# A helical minibinder on the aromatic face of a UPF0225 protein

A tryptophan on one of the target's strands stands out at this site, part of a cluster of aromatic side chains bordered by an acidic loop. The target is a UPF0225 protein from Betaproteobacteria, and the binder was an 85-residue minibinder.

Target sequence: MSPVDCPCGGGTFARCCGRFLDGGEQPATPEQLMRSRYSAYVLGRAGWLTETWHASTRPASLDLDEGTRWLGLTVKGAGLTSPEWGWVEFIARWRAAGPGQGAGRAHRLHERSRFVKDGGRWFYVDGDLFENG

Starting binder: MSKEDLKKELEDIRSIVDFLDKNEKGFSKESKKILSELKREVSYLQKKVNGVDNFAQYMNMFGKINKPARKLIALIAKIKKELGQ

Folding the sequences together gives this model.
Amino acid sequence: MSPVDCPCGGGTFARCCGRFLDGGEQPATPEQLMRSRYSAYVLGRAGWLTETWHASTRPASLDLDEGTRWLGLTVKGAGLTSPEWGWVEFIARWRAAGPGQGAGRAHRLHERSRFVKDGGRWFYVDGDLFENG
Amino acid sequence: MSKEDLKKELEDIRSIVDFLDKNEKGFSKESKKILSELKREVSYLQKKVNGVDNFAQYMNMFGKINKPARKLIALIAKIKKELGQ
């Protein structure tokens, strides 16, 4: 199921993250990759998340929560620190539907993510959370 | 938003599991087995949650917590039927 508007906020899905998730193109920048990974979380595309996760930091298994209601993405900045290393700073917001006292509450994370270009392709490595959520 | 929110959800689940474990008189053999599995699953996740340091790890742990949560809800319903039957 493909949306009309890209979940990442970058325009129509087909001309934005759909190029990568459905169209077989590779992201050319850390920002394009990060936006496509956000869209993958929204759309439940676990394969894309695994494939674009650098092997050095990739988890043994990935479980996506089907009940998450995504509220949006704000990209604060992006850049390269070298030809092979880049970063993206972003804020993501969502509502949880799981059990417990946080159910239905709006959640927010602010991160500066690191990306590496390996074999001509960009991969997510890890990131640092800002404490002032 | 921090790993402390994840820890709290796991603690809430663990509290219910511990209550059931302490009050298992009358549970079927199958319900006791499921409860034992839940204890191990929650303990494992409680250890793993300390390693959450970024968005991707957070979302992955968030998804993993839902499995034992659903299993616990189903177990409670099963036990109610066993004791009310």
């Amino acid at each position: 199921m493909s949306p009309v508007d890209c979940p990442c906020g970058g325009g129509t899905f087909a001309r934005c993250c759909g190029r990568f998730l459905d169209g077989g193109e590779q992201p050319a920048t850390p920002e394009q990759l990060m936006r496509s990974r956000y869209s993958a979380y929204v759309l439940g595309r676990a394969g894309w998340l695994t494939e674009t996760w650098h092997a050095s930091t990739r988890p043994a298994s990935l479980d996506l929560d089907e009940g998450t209601r995504w509220l949006g993405l704000t990209v604060k900045g992006a850049g390269l620190t070298s030809p092979e290393w880049g970063w993206v700073e972003f804020i993501a917001r969502w509502r949880a539907a799981g059990p417990g006292q946080g159910a239905g509450r709006a959640h927010r994370l602010h991160e500066r993510s690191r990306f590496v270009k390996d074999g001509g392709r960009w991969f997510y490595v890890d990131g640092d959370l800002f404490e002032n959520g | 938003m921090s790993k402390e929110d994840l820890k709290k959800e796991l603690e809430d689940i663990r509290s219910i599991v511990d209550f059931l474990d302490k009050n298992e008189k009358g549970f079927s053999k199958e319900s006791k087995k499921i409860l034992s599995e839940l204890k191990r699953e929650v303990s494992y996740l409680q250890k793993k949650v300390n390693g959450v340091d970024n968005f991707a790890q957070y979302m992955n742990m968030f998804g993993k917590i839902n499995k034992p949560a659903r299993k616990l809800i189903a177990l409670i319903a099963k036990i109610k039927k066993e004791l009310g039957q």

All the structures and binding effects described here were computed, and none was measured.

That tryptophan, target W94, initially met F55, Y58 and M59 on the binder's third helix. Binder A56 lay against target W53 and Y124, while binder N60, K64 and N66 hydrogen-bonded to the target loop from S61 to D65. Each design made one or more swaps in the parent sequence, meaning the best binder up to that point.

## The N-terminus and the start of helix 3

The predicted verdict on M1L was an equivalent binder. Methionine had rested against target H107 and R108, whereas leucine lay against target W94 and L109. One set of contacts apparently substituted for the other, and the parent sequence was retained.

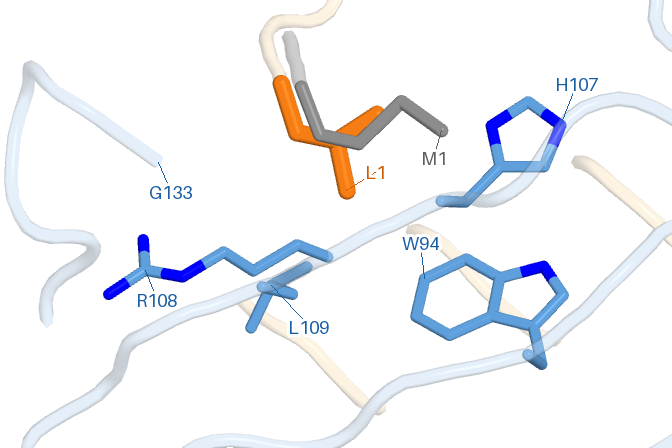
M1L near target W94, H107, R108 and L109, with the old side chain in gray, the new one in orange and target residues in blue. Dashes in these pictures mark polar contacts in a single prediction; the text follows the consensus of the predictions, so the two can differ.

M1H/N54G/N60K strongly disfavored binding in the model and was dropped. The variant could not be placed reliably, so only the old contacts offer clues. Binder N54 had hydrogen-bonded to target Y124, and binder N60 to the backbone of target S61 and D63. Glycine has no side chain to offer, and lysine cannot mimic a short amide, but the loss cannot be assigned to any one swap.

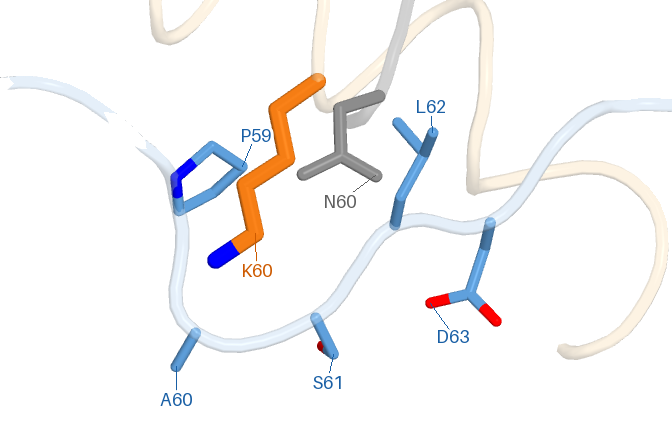
N60K, laid onto the earlier design's pose, beside target S61, L62 and D63.

With M1Y/A56E/K64F, much of the predicted affinity was lost, and the design was discarded. No dependable binding mode emerged. Glutamate would put a charge where binder A56 had met the rings of target W53 and Y124, and phenylalanine could not keep the salt bridge from binder K64 to target D63. Either might have been costly.

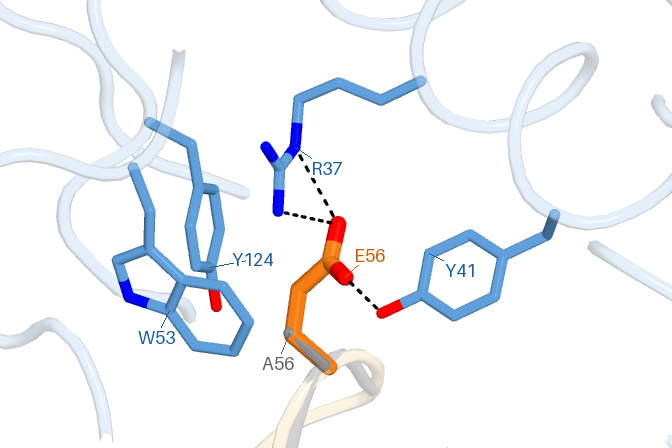
A56E among target R37, Y41, W53 and Y124.

## The acidic loop and the rim of the aromatic cluster

The modelled interaction of G63S kept about the strength of the parent sequence, which stayed in place. Glycine on helix 3 had only grazed target D63, L64 and D65. Serine settled against them and hydrogen-bonded to the backbone of D63 and D65. Binder F55 also gained packing with target E111, while binder F62 lost target D65. The new hydrogen bonds may have done little more than replace those to water.

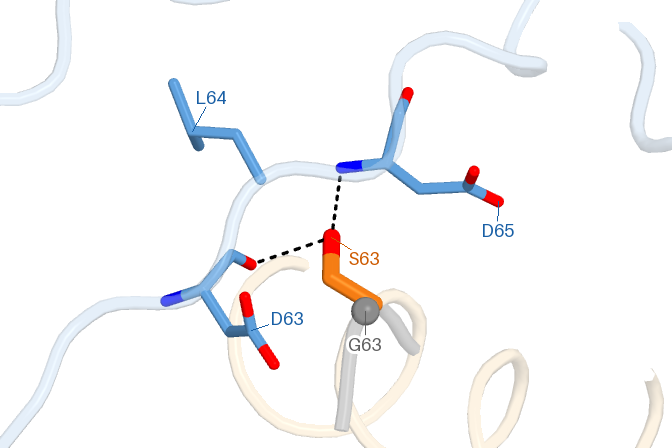
G63S beside target D63, L64 and D65.

Q57L behaved as an improved binder in the prediction and became the parent sequence. Glutamine, early in helix 3, had made no lasting contact, but leucine lay against target W53. A nonpolar side chain suits an indole ring, and this one probably extended the hydrophobic patch begun by binder A56.

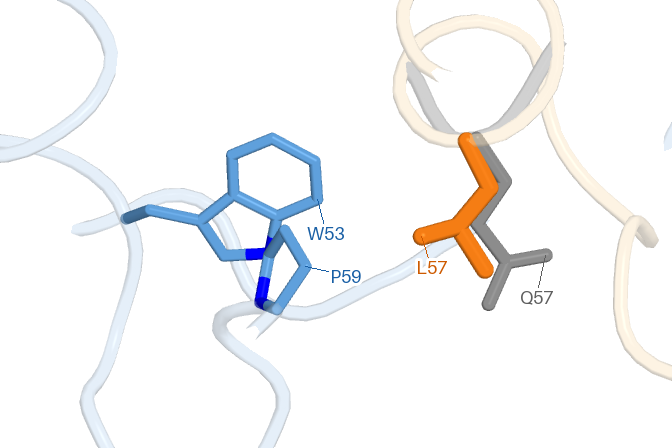
Q57L with target W53 and P59.

Applied to this new parent sequence, M1L was computed to be binding-neutral and was not kept. Here methionine already touched target W94, H107 and L109, and leucine did the same. The terminus seemed to accept either aliphatic side chain.

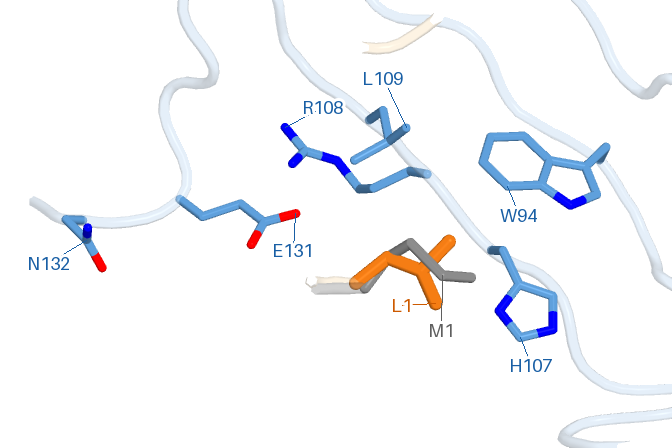
M1L near target W94, H107, R108 and L109.

For D53H/Y58M/G63A, the prediction was an improved binder, and all three swaps were carried forward. In the loop before helix 3, aspartate had only brushed target G127 and L129. Histidine hydrogen-bonded to target D126, as binder N54 now did too, and removing a negative charge near that aspartate may have helped.

Binder M58 kept the tyrosine's contact with target L109 but gave up W94. Binder A63 fitted against target D63, L64 and D65, and alanine generally suits a helix better than glycine. Binder N60 lost its packing on target L62 in this model. No swap was tested alone, so the credit belongs to the set.

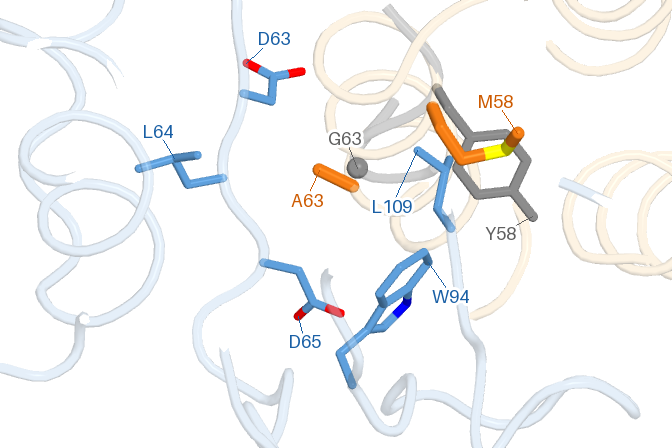
G63A and Y58M with target D63, L64, D65, W94 and L109.

## Helix 1 and the hydrophobic face of helix 3

D5S/L57V/F62W was predicted to disfavor binding heavily and was set aside. On helix 1, binder D5 had formed a salt bridge with target R105 and touched H107, whereas serine offered a hydrogen bond to H107. Valine at 57 no longer held target W53. Tryptophan at 62 kept the phenylalanine's contacts with target A96 and H107 but lost W94. Elsewhere, binder N60 regained target L62, and binder K64 lost packing against target D63. The missing W53 contact fits the earlier benefit of leucine, although the other swaps may have contributed.

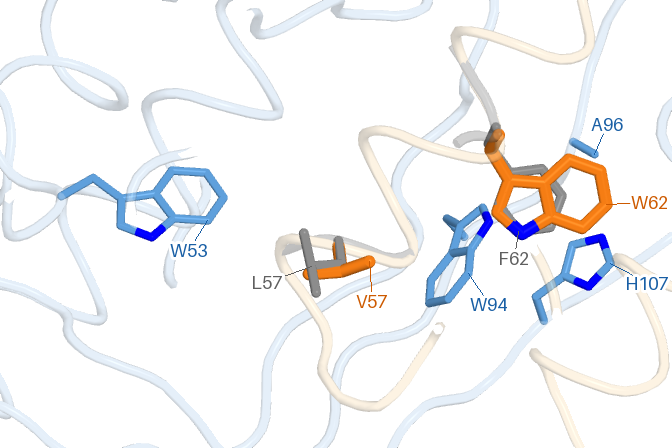
F62W and L57V with target W53, W94, A96 and H107.

As a result of K8E, predicted affinity was gained, and the swap entered the parent sequence. Neither residue at this helix 1 position made a persistent target contact. Binder M1 gained packing on target W94 and a backbone hydrogen bond to H107, while binder F62 traded target W94 for D65. An electrostatic effect or a small repositioning is conceivable, but no direct contact explains the gain.

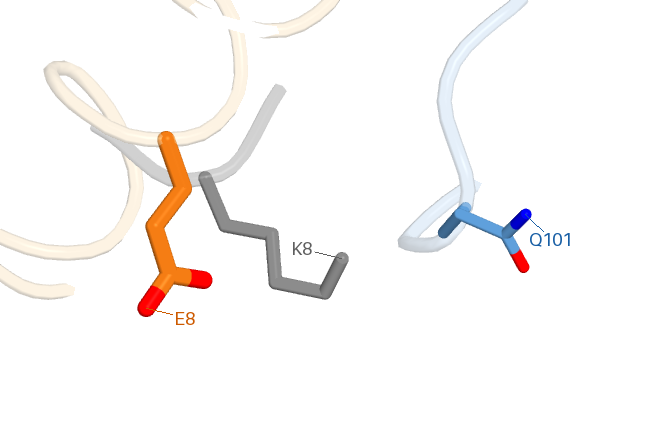
K8E near target Q101.

## The aromatic pocket

The computed interaction of D5S/F55W/A56V lost a great deal of strength, and the parent sequence stood. There was no trustworthy pose to inspect. Binder D5 had by now only skimmed target R105, but binder F55 had been surrounded by target Y41, W70, F90, A92, W94 and L109, with a backbone hydrogen bond to E111. Enlarging both F55 and its neighbor plausibly overfilled the pocket.

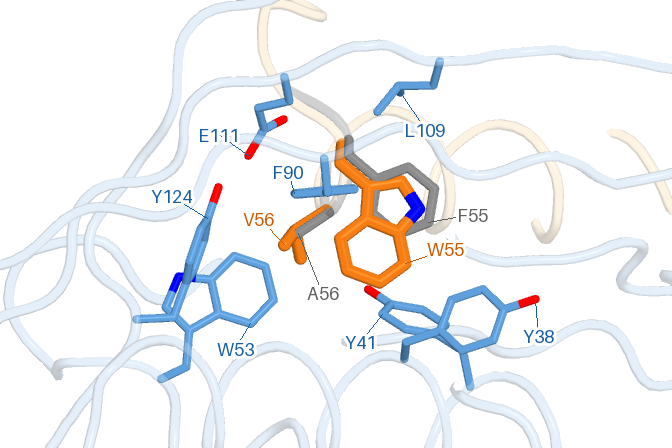
F55W and A56V among target Y41, W53, F90, L109, E111 and Y124.

A56V alone behaved as a severely compromised binder in the model and was also rejected. Valine kept the alanine's contacts with target W53 and Y124 and added Y41. Binder H53 gained a backbone hydrogen bond with target L129, and binder F62 reached target H107. However, binder F55 and M1 both lost target W94, and M1 lost its hydrogen bond to target H107. I suspect the branched side chain wedged the helix out of its seat. This swap could have been enough to account for the preceding loss, which leaves the effect of F55W unresolved.

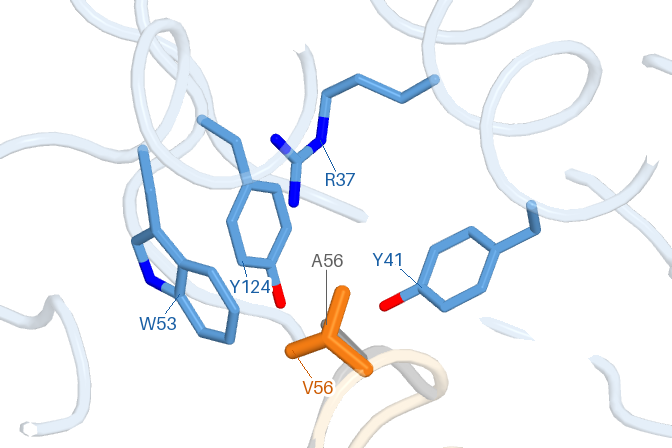
A56V among target R37, Y41, W53 and Y124.

## The polar margins and the core between them

Applied to the parent sequence, K64D disfavored predicted binding and was not adopted. Lysine on helix 3 had hydrogen-bonded to target S61 and formed a salt bridge with D63. Aspartate lost both and put a negative charge beside that same carboxylate, the likely reason for the decline. At the N-terminus, binder M1 let go of target W94 and H107, while binder S2 and D5 picked up H107, and D5 also touched target R105.

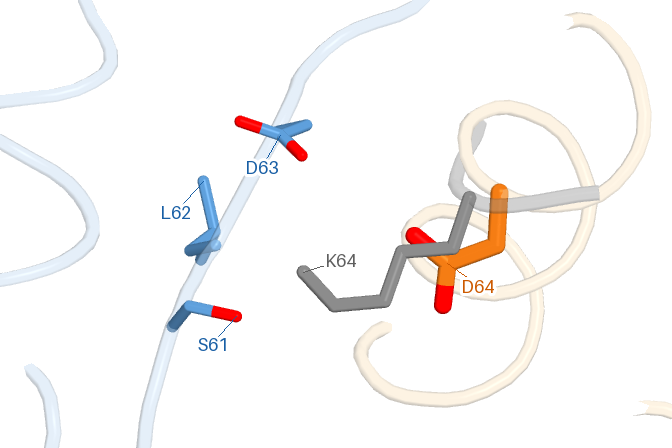
K64D beside target S61, L62 and D63.

I13L was judged an equivalent binder by the computation, so the parent sequence was unchanged. Neither isomer on helix 1 engaged the target consistently. A new contact between binder R70 and target P99 brought no evident benefit.

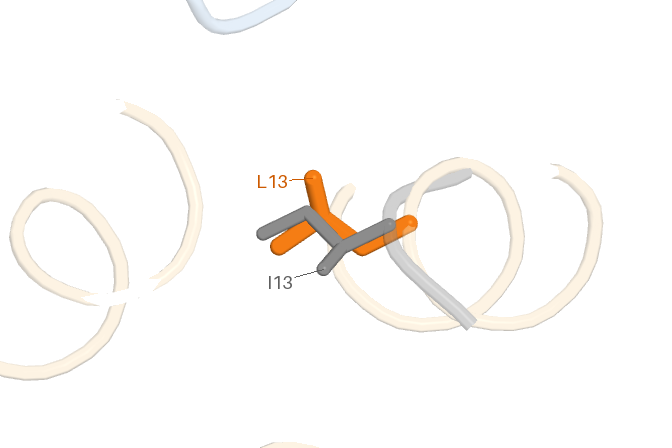
I13L, with no target residue close enough to be drawn.

H53N/F55Y/N60V, within the binding region, sharply disfavored modelled binding and was abandoned. Its placement on the target was uncertain. Binder H53 had hydrogen-bonded to target D126, which asparagine might not reach. Tyrosine would bring a hydroxyl into the largely nonpolar pocket around binder F55, and valine could not reproduce the side-chain hydrogen bonds from binder N60 to the target loop. These possible costs cannot be separated.

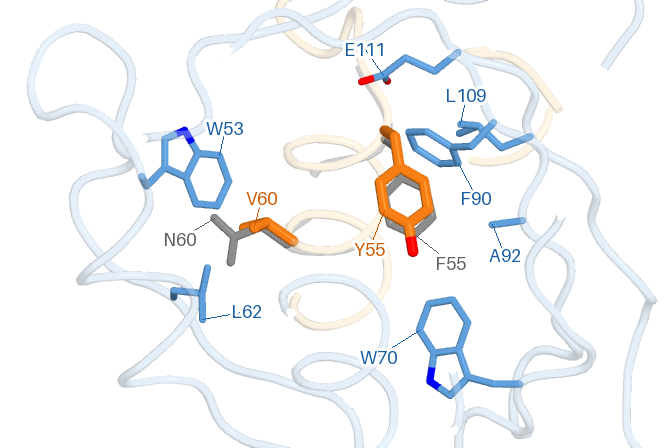
F55Y and N60V with target L62, W70, F90, A92, L109 and E111.

With A74K, predicted affinity was neither gained nor lost, and alanine was retained. This position, farther along helix 3, had no stable target contact with either side chain. Contacts appeared from binder E8 and D12 to target Q101 and from binder K67 to target D63, but these peripheral additions apparently counted for little.

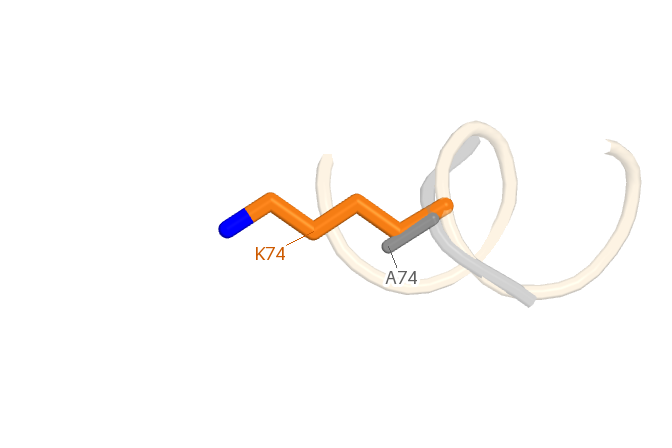
A74K, with no target residue near enough to be shown.

The modelled interaction of E9F/N54K/M59L was far weaker than that of the parent sequence, which was kept. No convincing arrangement was found. Binder E9 had only just reached target G100 and Q101. Binder N54, however, had hydrogen-bonded to target Y124 and D126, and binder M59 had nestled among target Y41, W70 and W94. Lysine may have been too long for the asparagine's site, and branched leucine less adaptable among the rings than methionine.

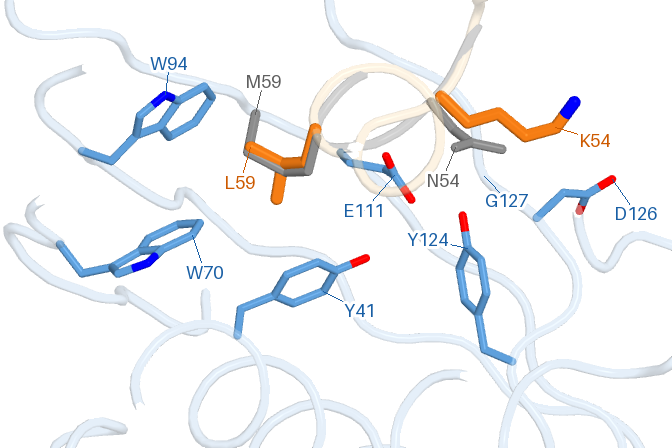
N54K and M59L with target Y41, W70, W94, Y124 and D126.

M1F/F55E/M59T behaved as a greatly impaired binder in the prediction and was not carried forward. Again the pose was unresolved. Binder M1 had lain against target W94 and H107, while binder F55 and M59 had shared target Y41, W70 and W94. A carboxylate and a short polar side chain would be poor partners for those rings, which seems the likeliest explanation, though no swap was isolated.

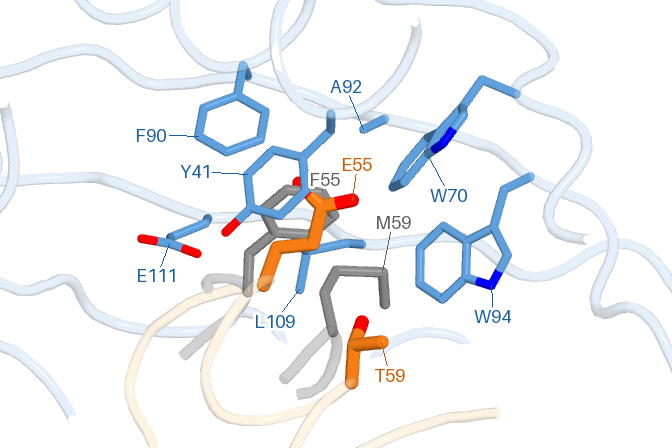
F55E and M59T among target Y41, W70, F90, W94 and L109.

## The whole interface

The best design carried K8E/D53H/Q57L/Y58M/G63A. It was predicted to bind far better than the starting sequence, and its interface was modelled with confidence.

Final binder: MSKEDLKEELEDIRSIVDFLDKNEKGFSKESKKILSELKREVSYLQKKVNGVHNFALMMNMFAKINKPARKLIALIAKIKKELGQ

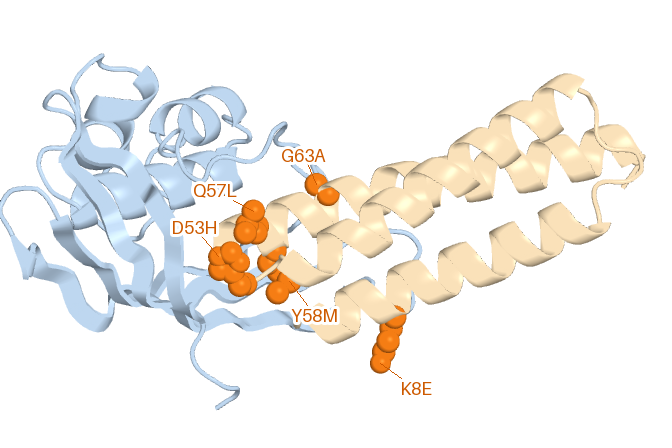
The final complex, with the target in pale blue, the binder in pale orange and side chains that differ from the start as orange spheres.

The predictions favor a closely fitted hydrophobic core at the start of the binder's third helix. Phenylalanine at 55 and methionine at 59 filled the target's aromatic cluster, and every design that replaced either fared far worse, though always alongside other swaps. Single swaps give firmer support for a small alanine at binder position 56 and for leucine at 57, against target W53.

Around that core, the models favor polar partners for the target's acidic edges. Binder H53 and N54 met target D126, binder N60 held the loop backbone, binder N66 met target D65, and binder K64 and K67 paired with target D63. Binder H53, M58 and A63 are supported only as a group, E8 seems to act indirectly, and position 1 accepted methionine or leucine.

The predictions argue most directly against extra bulk at binder position 56 and a negative charge at 64. More tentatively, they discourage polar or larger residues at 55, a shorter side chain at 57, and loss of the amides at 54 and 60. Extra contacts at the margins did not by themselves improve predicted binding.